The target was a type II toxin-antitoxin system RelE/ParE family toxin from the DPANN group, possibly a single domain of it.

Target sequence: MSYQLKWSNLALESLEKLPFEIAERILKKLDQVKENPKHFIEGLVGLDFKKVRVGDYRVLVDLLENEKIIAIRDLGHRKNIYKKYKTD

Starting nanobody, numbered sequentially along the chain: QVQLQESGGGLVQPGGSLRLSCIASGRTFSIFAMGWFRQVPGKERTFVSGIVWRSGRTYYVNSVKGRFTISRDRAKNTVYLQMNSLKPEDTAVYYCAALLLDSGGWYWGQGTQVTVSS

All structures and binding effects here were computed rather than measured, and may be mistaken.

Leu101His replaced a CDR3 leucine that packed on target Trp7 and Leu12. The variant was predicted to lose affinity and was dropped. Histidine kept both contacts and its backbone hydrogen-bonded to Trp7, but binder Tyr59 lost a hydrogen bond and binder Arg57 switched partners. A polar ring may suit this hydrophobic patch less well than leucine.

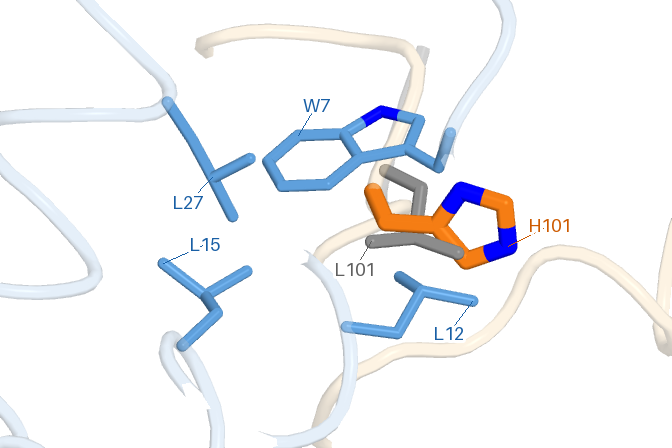
Leu101His beside target Trp7, Leu12, Leu15 and Leu27, with the old side chain gray, the new one orange and target residues blue. Only one of the repeated predictions is pictured each time, with dashes for its possible hydrogen bonds; the text counts only contacts that most of the models share.

Ser103Asn changed a CDR3 serine that grazed target Leu27 and Asp31. According to the prediction, the binder was no better or worse at holding the target, so serine stayed. Asparagine only brushed target Asp31 and Lys34, probably too peripherally to matter.

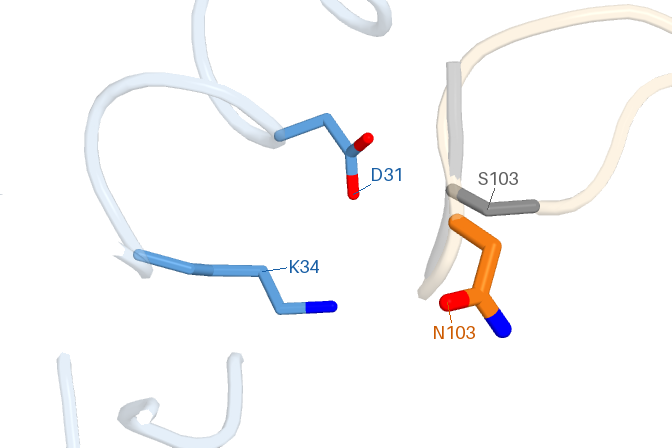
Ser103Asn near target Asp31 and Lys34.

Ser55Lys put a positive charge in CDR2, where serine lightly touched target Glu16. With this substitution, the modelled complex was about as stable as before, and the incumbent stood. Lysine formed no salt bridge, so the nearby opposite charge apparently went unused.

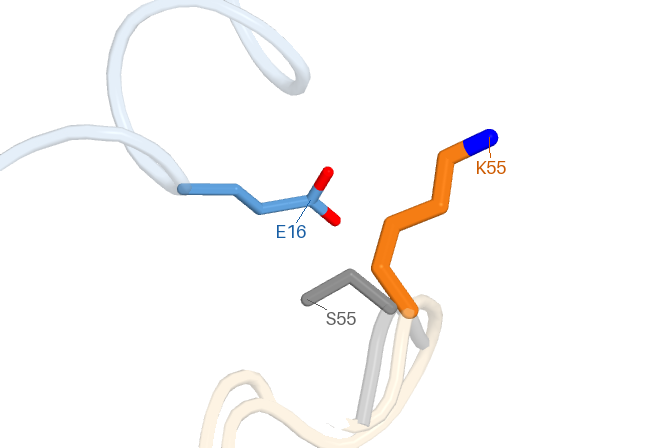
Ser55Lys near target Glu16.

Ser55Asn came with Gly105Phe and Trp106Tyr in CDR3. Ser55 skimmed target Glu16, Gly105 had no lasting contact, and Trp106 packed on and hydrogen-bonded to target Glu24. The predicted grip tightened, and this variant became the incumbent. Tyrosine preserved both Glu24 interactions, while Asn55 and Phe105 merely grazed target Glu16 and Asp31, respectively. Binder Phe32 picked up target Phe20 as framework Phe47 left it, and binder Tyr59 lost its hydrogen bond. These shifts did not clearly explain the gain.

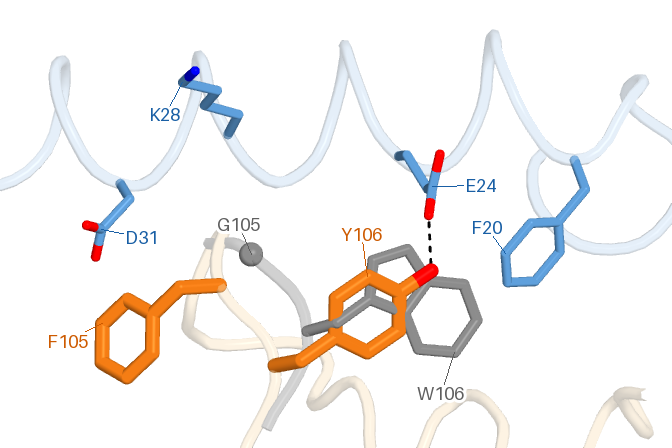
Trp106Tyr and Gly105Phe with target Phe20, Glu24, Lys28 and Asp31.

Arg54Asn, Asp102Met and Ser103Lys were combined. In CDR2, Arg54 packed on target Leu12 and Glu16 and formed a salt bridge with the latter. Asp102 bonded through its backbone to target Lys34, and Ser103 was peripheral. The variant was predicted to lose much affinity and was dropped. Asn54 offered only a hydrogen bond to Glu16, and Lys103 brought a like charge close to Lys34. Both plausibly hurt, although Met102 kept the backbone bond and reached target Leu5.

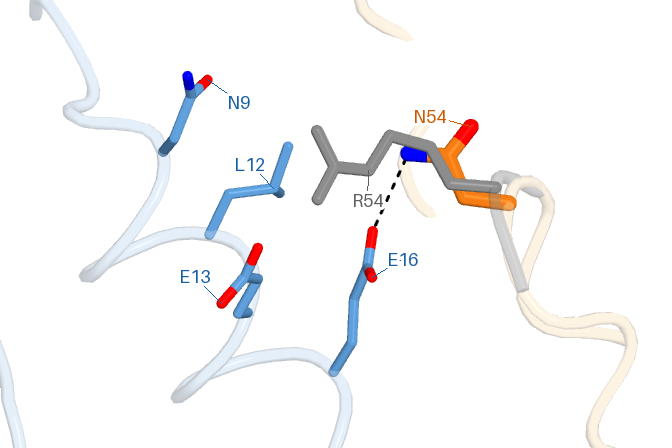
Arg54Asn with target Asn9, Leu12, Glu13 and Glu16.

Val52Leu lengthened a CDR2 side chain that packed on target Glu16. According to the prediction, it made the binder better at holding the target, and it joined the incumbent. Leucine reached both Glu16 and target Phe20, though binder Phe32 lost contact with Glu16. The extra carbon probably improved hydrophobic packing against the Phe20 ring.

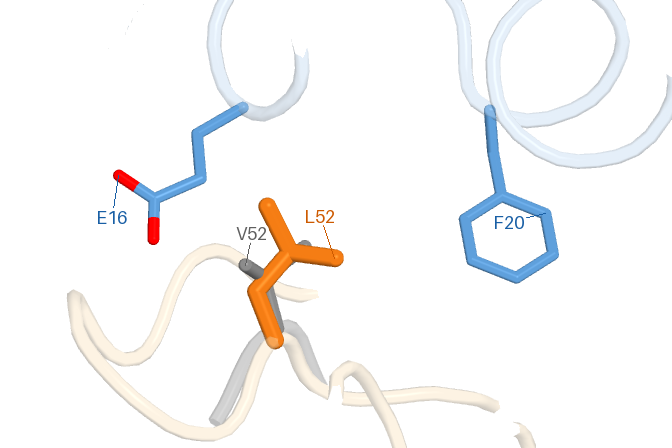
Val52Leu with target Glu16 and Phe20.

Phe32Tyr added a hydroxyl to the CDR1 ring lying on target Leu15, Ala23 and Leu27. The modelled complex was about as stable as before, so phenylalanine stayed. Tyrosine kept that packing, touched target Phe20 and hydrogen-bonded to the Leu15 backbone. The new bond may only have repaid the cost of taking the hydroxyl out of water.

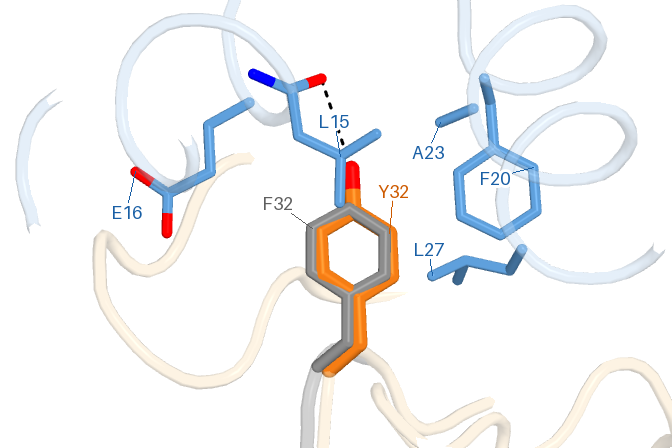
Phe32Tyr with target Leu15, Glu16, Phe20, Ala23 and Leu27.

Gly104Asn added a side chain where CDR3 passed lightly over target Leu27, Lys28 and Asp31. The computed grip loosened, and glycine was retained. Asparagine brushed only Asp31, suggesting that glycine's small size or flexibility helped the loop lie close.

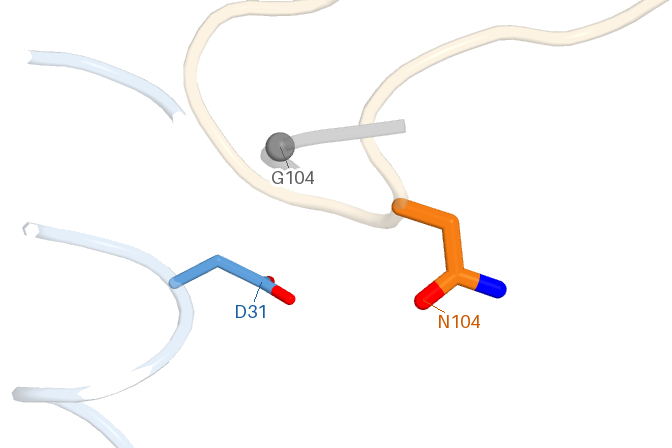
Gly104Asn near target Asp31, with the old binder laid onto the new pose.

Phe32Ser, Arg57Glu and Ser103Trp altered the ring on target Leu15, Ala23 and Leu27, a CDR2 arginine bonded to the target Glu16 backbone, and the peripheral serine. The variant was predicted to lose much affinity and was dropped. It could not be placed reliably on the target. Losing the ring and bringing an acid near Glu16 were plausible causes, though neither was isolated.

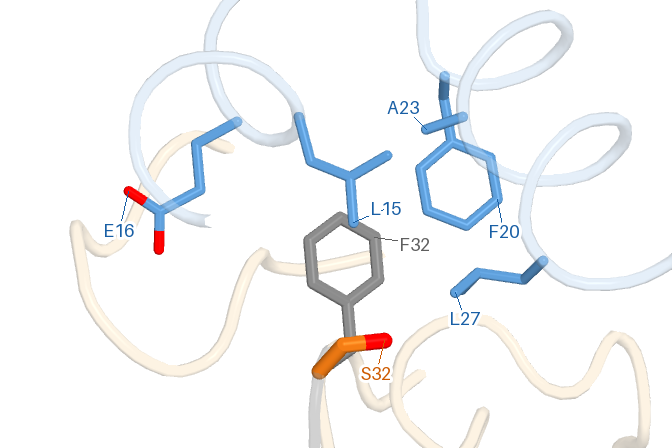
Phe32Ser laid onto the incumbent's pose, with target Leu15, Glu16, Phe20, Ala23 and Leu27.

Arg54Ser, Asn55Asp and Arg57Lys changed three residues around target Glu16, including its salt-bridge partner, while Tyr106Val replaced the ring bonded to target Glu24. According to the prediction, the binder became far worse at holding the target, and the incumbent stood. No dependable binding mode emerged, perhaps because both glutamates lost side-chain partners at once.

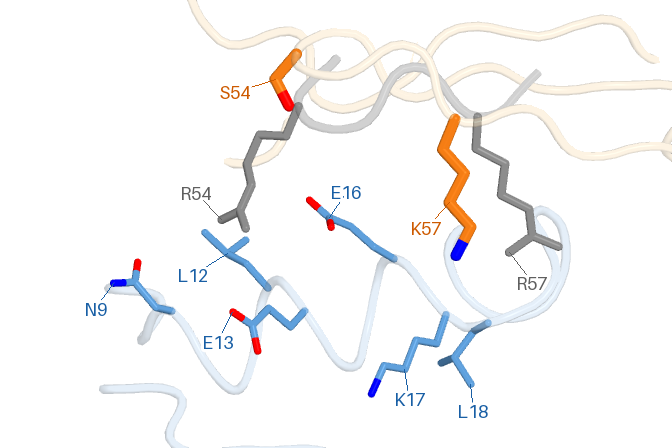
Arg54Ser and Arg57Lys with target Asn9, Leu12, Glu13, Glu16, Lys17 and Leu18.

Leu99Ile, Ser103Tyr and Tyr106Val all fell in CDR3, where Leu99 packed on target Leu27, Ser103 sat at the rim and Tyr106 held target Glu24. With these substitutions, the modelled complex was much less stable, and none was kept. Ile99 packed on target Phe20 instead, Tyr103 stayed marginal, and Val106 scarcely reached Glu24. Losing the Leu27 and Glu24 contacts probably both counted.

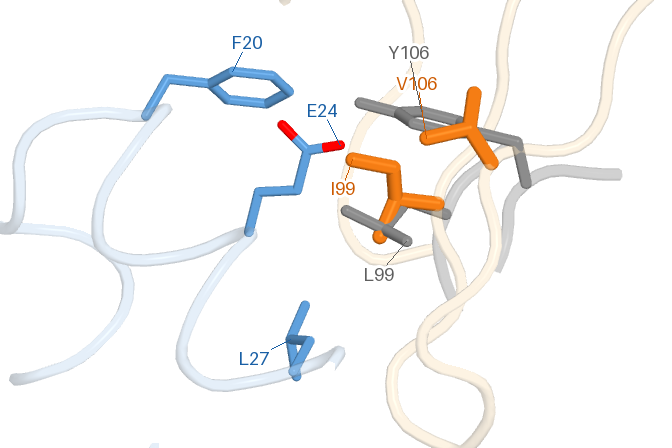
Leu99Ile and Tyr106Val with target Phe20, Glu24 and Leu27.

Phe32Trp, Arg57Trp and Ser103Glu changed the ring on target Leu15, Ala23 and Leu27, the arginine bonded to the target Glu16 backbone, and the rim serine. The predicted grip loosened, leaving the incumbent in place. Trp32 lost Ala23, and Trp57 traded the hydrogen bond for packing on Glu16 and target Lys17. Glu103 stayed marginal, while binder Asn55 gained packing and a hydrogen bond with Glu16. The larger rings may have fitted less well.

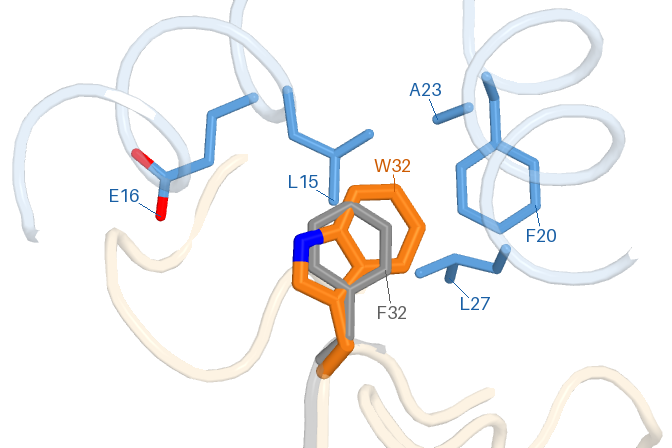
Phe32Trp with target Leu15, Glu16, Phe20, Ala23 and Leu27.

Arg54Asn, Leu99Met, Leu101His and Gly104Ala replaced, respectively, the salt-bridge partner of target Glu16, the leucine on target Leu27, the leucine on target Trp7 and Leu12, and the glycine skimming Leu27. The variant was predicted to lose much affinity and was dropped. Met99 added target Glu24, and Ala104 packed on Leu27 and target Asp31, but Asn54 again made only a hydrogen bond. The missing salt bridge may have compounded the cost of His101, which kept leucine's contacts yet had been unfavorable alone.

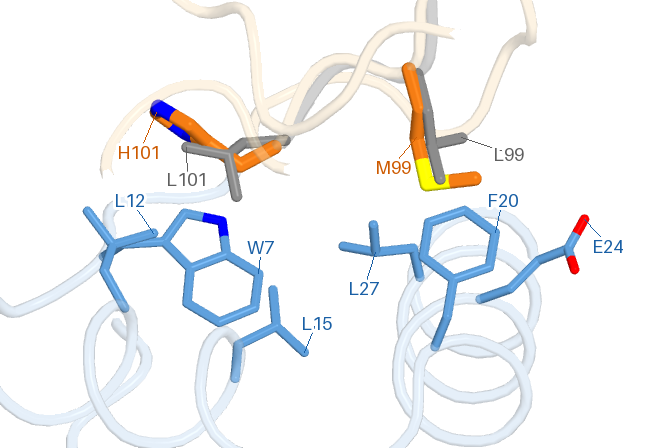
Leu101His and Leu99Met with target Trp7, Leu12, Leu15, Phe20, Glu24 and Leu27.

Leu100Phe, Leu101Trp, Asp102Val and Ser103Ile rewrote a stretch of CDR3. Leu100 and Ser103 grazed target Leu27, Leu101 packed on target Trp7 and Leu12, and Leu101 and Asp102 made backbone bonds to Trp7 and target Lys34, respectively. According to the prediction, the binder became far worse at holding the target, and the incumbent stood. Both bonds survived, Trp101 also reached target Leu15 and Glu16, and Phe100 and Ile103 stayed marginal. The contacts did not explain the loss.

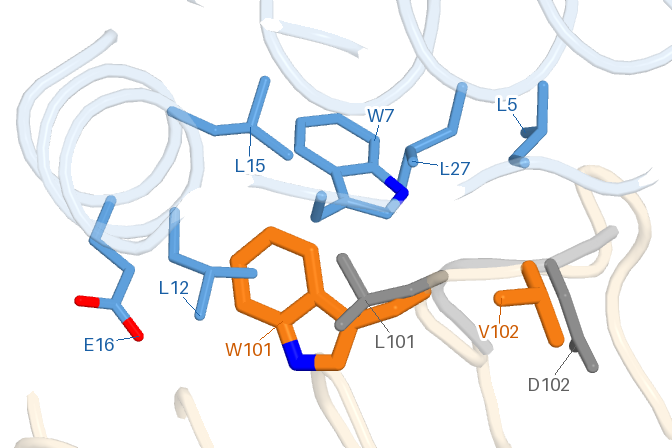
Leu101Trp and Asp102Val with target Leu5, Trp7, Leu12, Leu15, Glu16 and Leu27.

Phe32Asp put an acid in place of the ring on target Leu15, Ala23 and Leu27. The modelled complex was much less stable, and the substitution was rejected. No reliable pose was found. A short, charged side chain would leave this hydrophobic surface unfilled and might repel target Glu16.

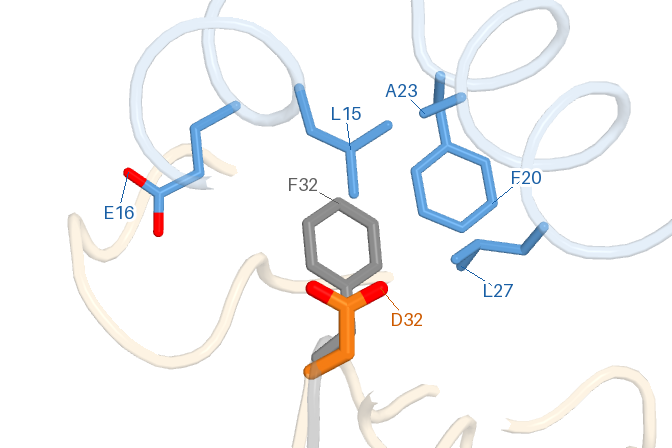
Phe32Asp laid onto the incumbent's pose, with target Leu15, Glu16, Phe20, Ala23 and Leu27.

Ser30Leu and Phe32Tyr in CDR1 came with Leu101Ile and Phe105Lys in CDR3. Ser30 had no lasting contact, Phe32 lay on target Leu15, Ala23 and Leu27, Leu101 held target Trp7 and Leu12, and Phe105 grazed target Asp31. The predicted grip tightened, and the variant became the incumbent. Tyr32 bonded to the Leu15 backbone and added packing on target Glu16, while Ile101 kept only its Trp7 packing. Leu30 stayed clear of the target. Lys105 just brushed Asp31, though its charge might suit that acid. Tyr32 alone had changed little, and no single substitution could be credited.

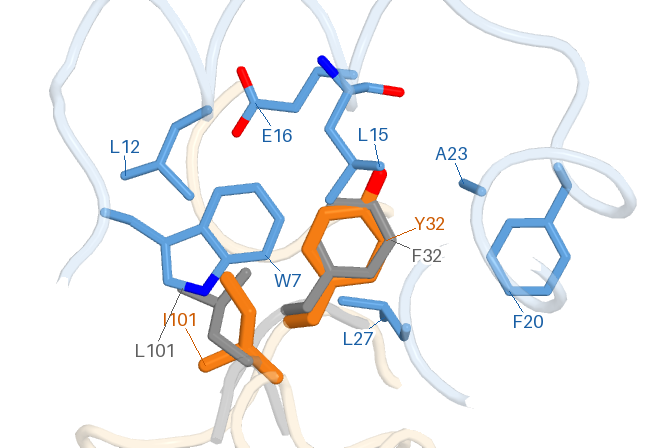
Phe32Tyr and Leu101Ile with target Trp7, Leu12, Leu15, Glu16, Phe20, Ala23 and Leu27.

This was the best design overall, with a confidently modelled interface and far stronger predicted binding than the start. It carried Ser30Leu, Phe32Tyr, Val52Leu, Ser55Asn, Leu101Ile, Gly105Lys and Trp106Tyr.

Its sequence: QVQLQESGGGLVQPGGSLRLSCIASGRTFLIYAMGWFRQVPGKERTFVSGILWRNGRTYYVNSVKGRFTISRDRAKNTVYLQMNSLKPEDTAVYYCAALLIDSGKYYWGQGTQVTVSS

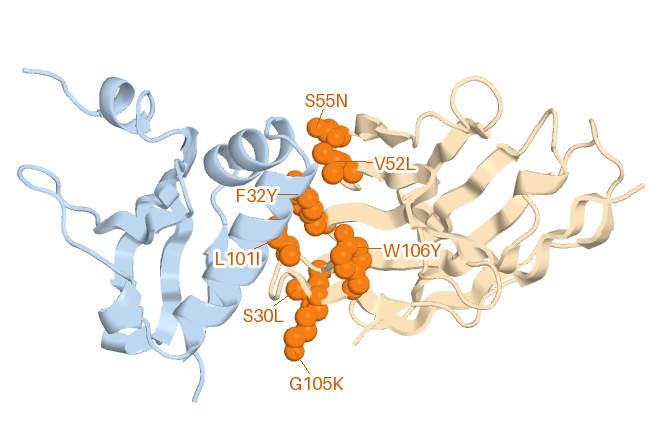
The final complex, with the target pale blue, the binder pale orange and side chains differing from the start as orange spheres.

The predictions favored a binder that covered the target's hydrophobic helical surface and paired with its glutamates. That meant phenylalanine or tyrosine at binder position 32 over target Leu15, Ala23 and Leu27, and leucine at 52, alongside binder Ala33 and Tyr59, against target Phe20. Binder Leu99 covered Leu27, and leucine or isoleucine at 101 met target Trp7. Binder Arg54 and Arg57 engaged target Glu16, and an aromatic hydrogen-bond donor at 106 engaged target Glu24, although these three positions were only changed in combinations. Binder position 102 bonded to target Lys34 through its backbone with each side chain tried, while 55 and 103 tolerated some polar substitutions.

The predictions argued against aspartate at 32, histidine at 101 and asparagine at 104. Less directly, they disfavored serine at 32, loss of Arg54, valine at 106, lysine at 103 beside target Lys34, and several bulky hydrophobic substitutions in CDR3 at once.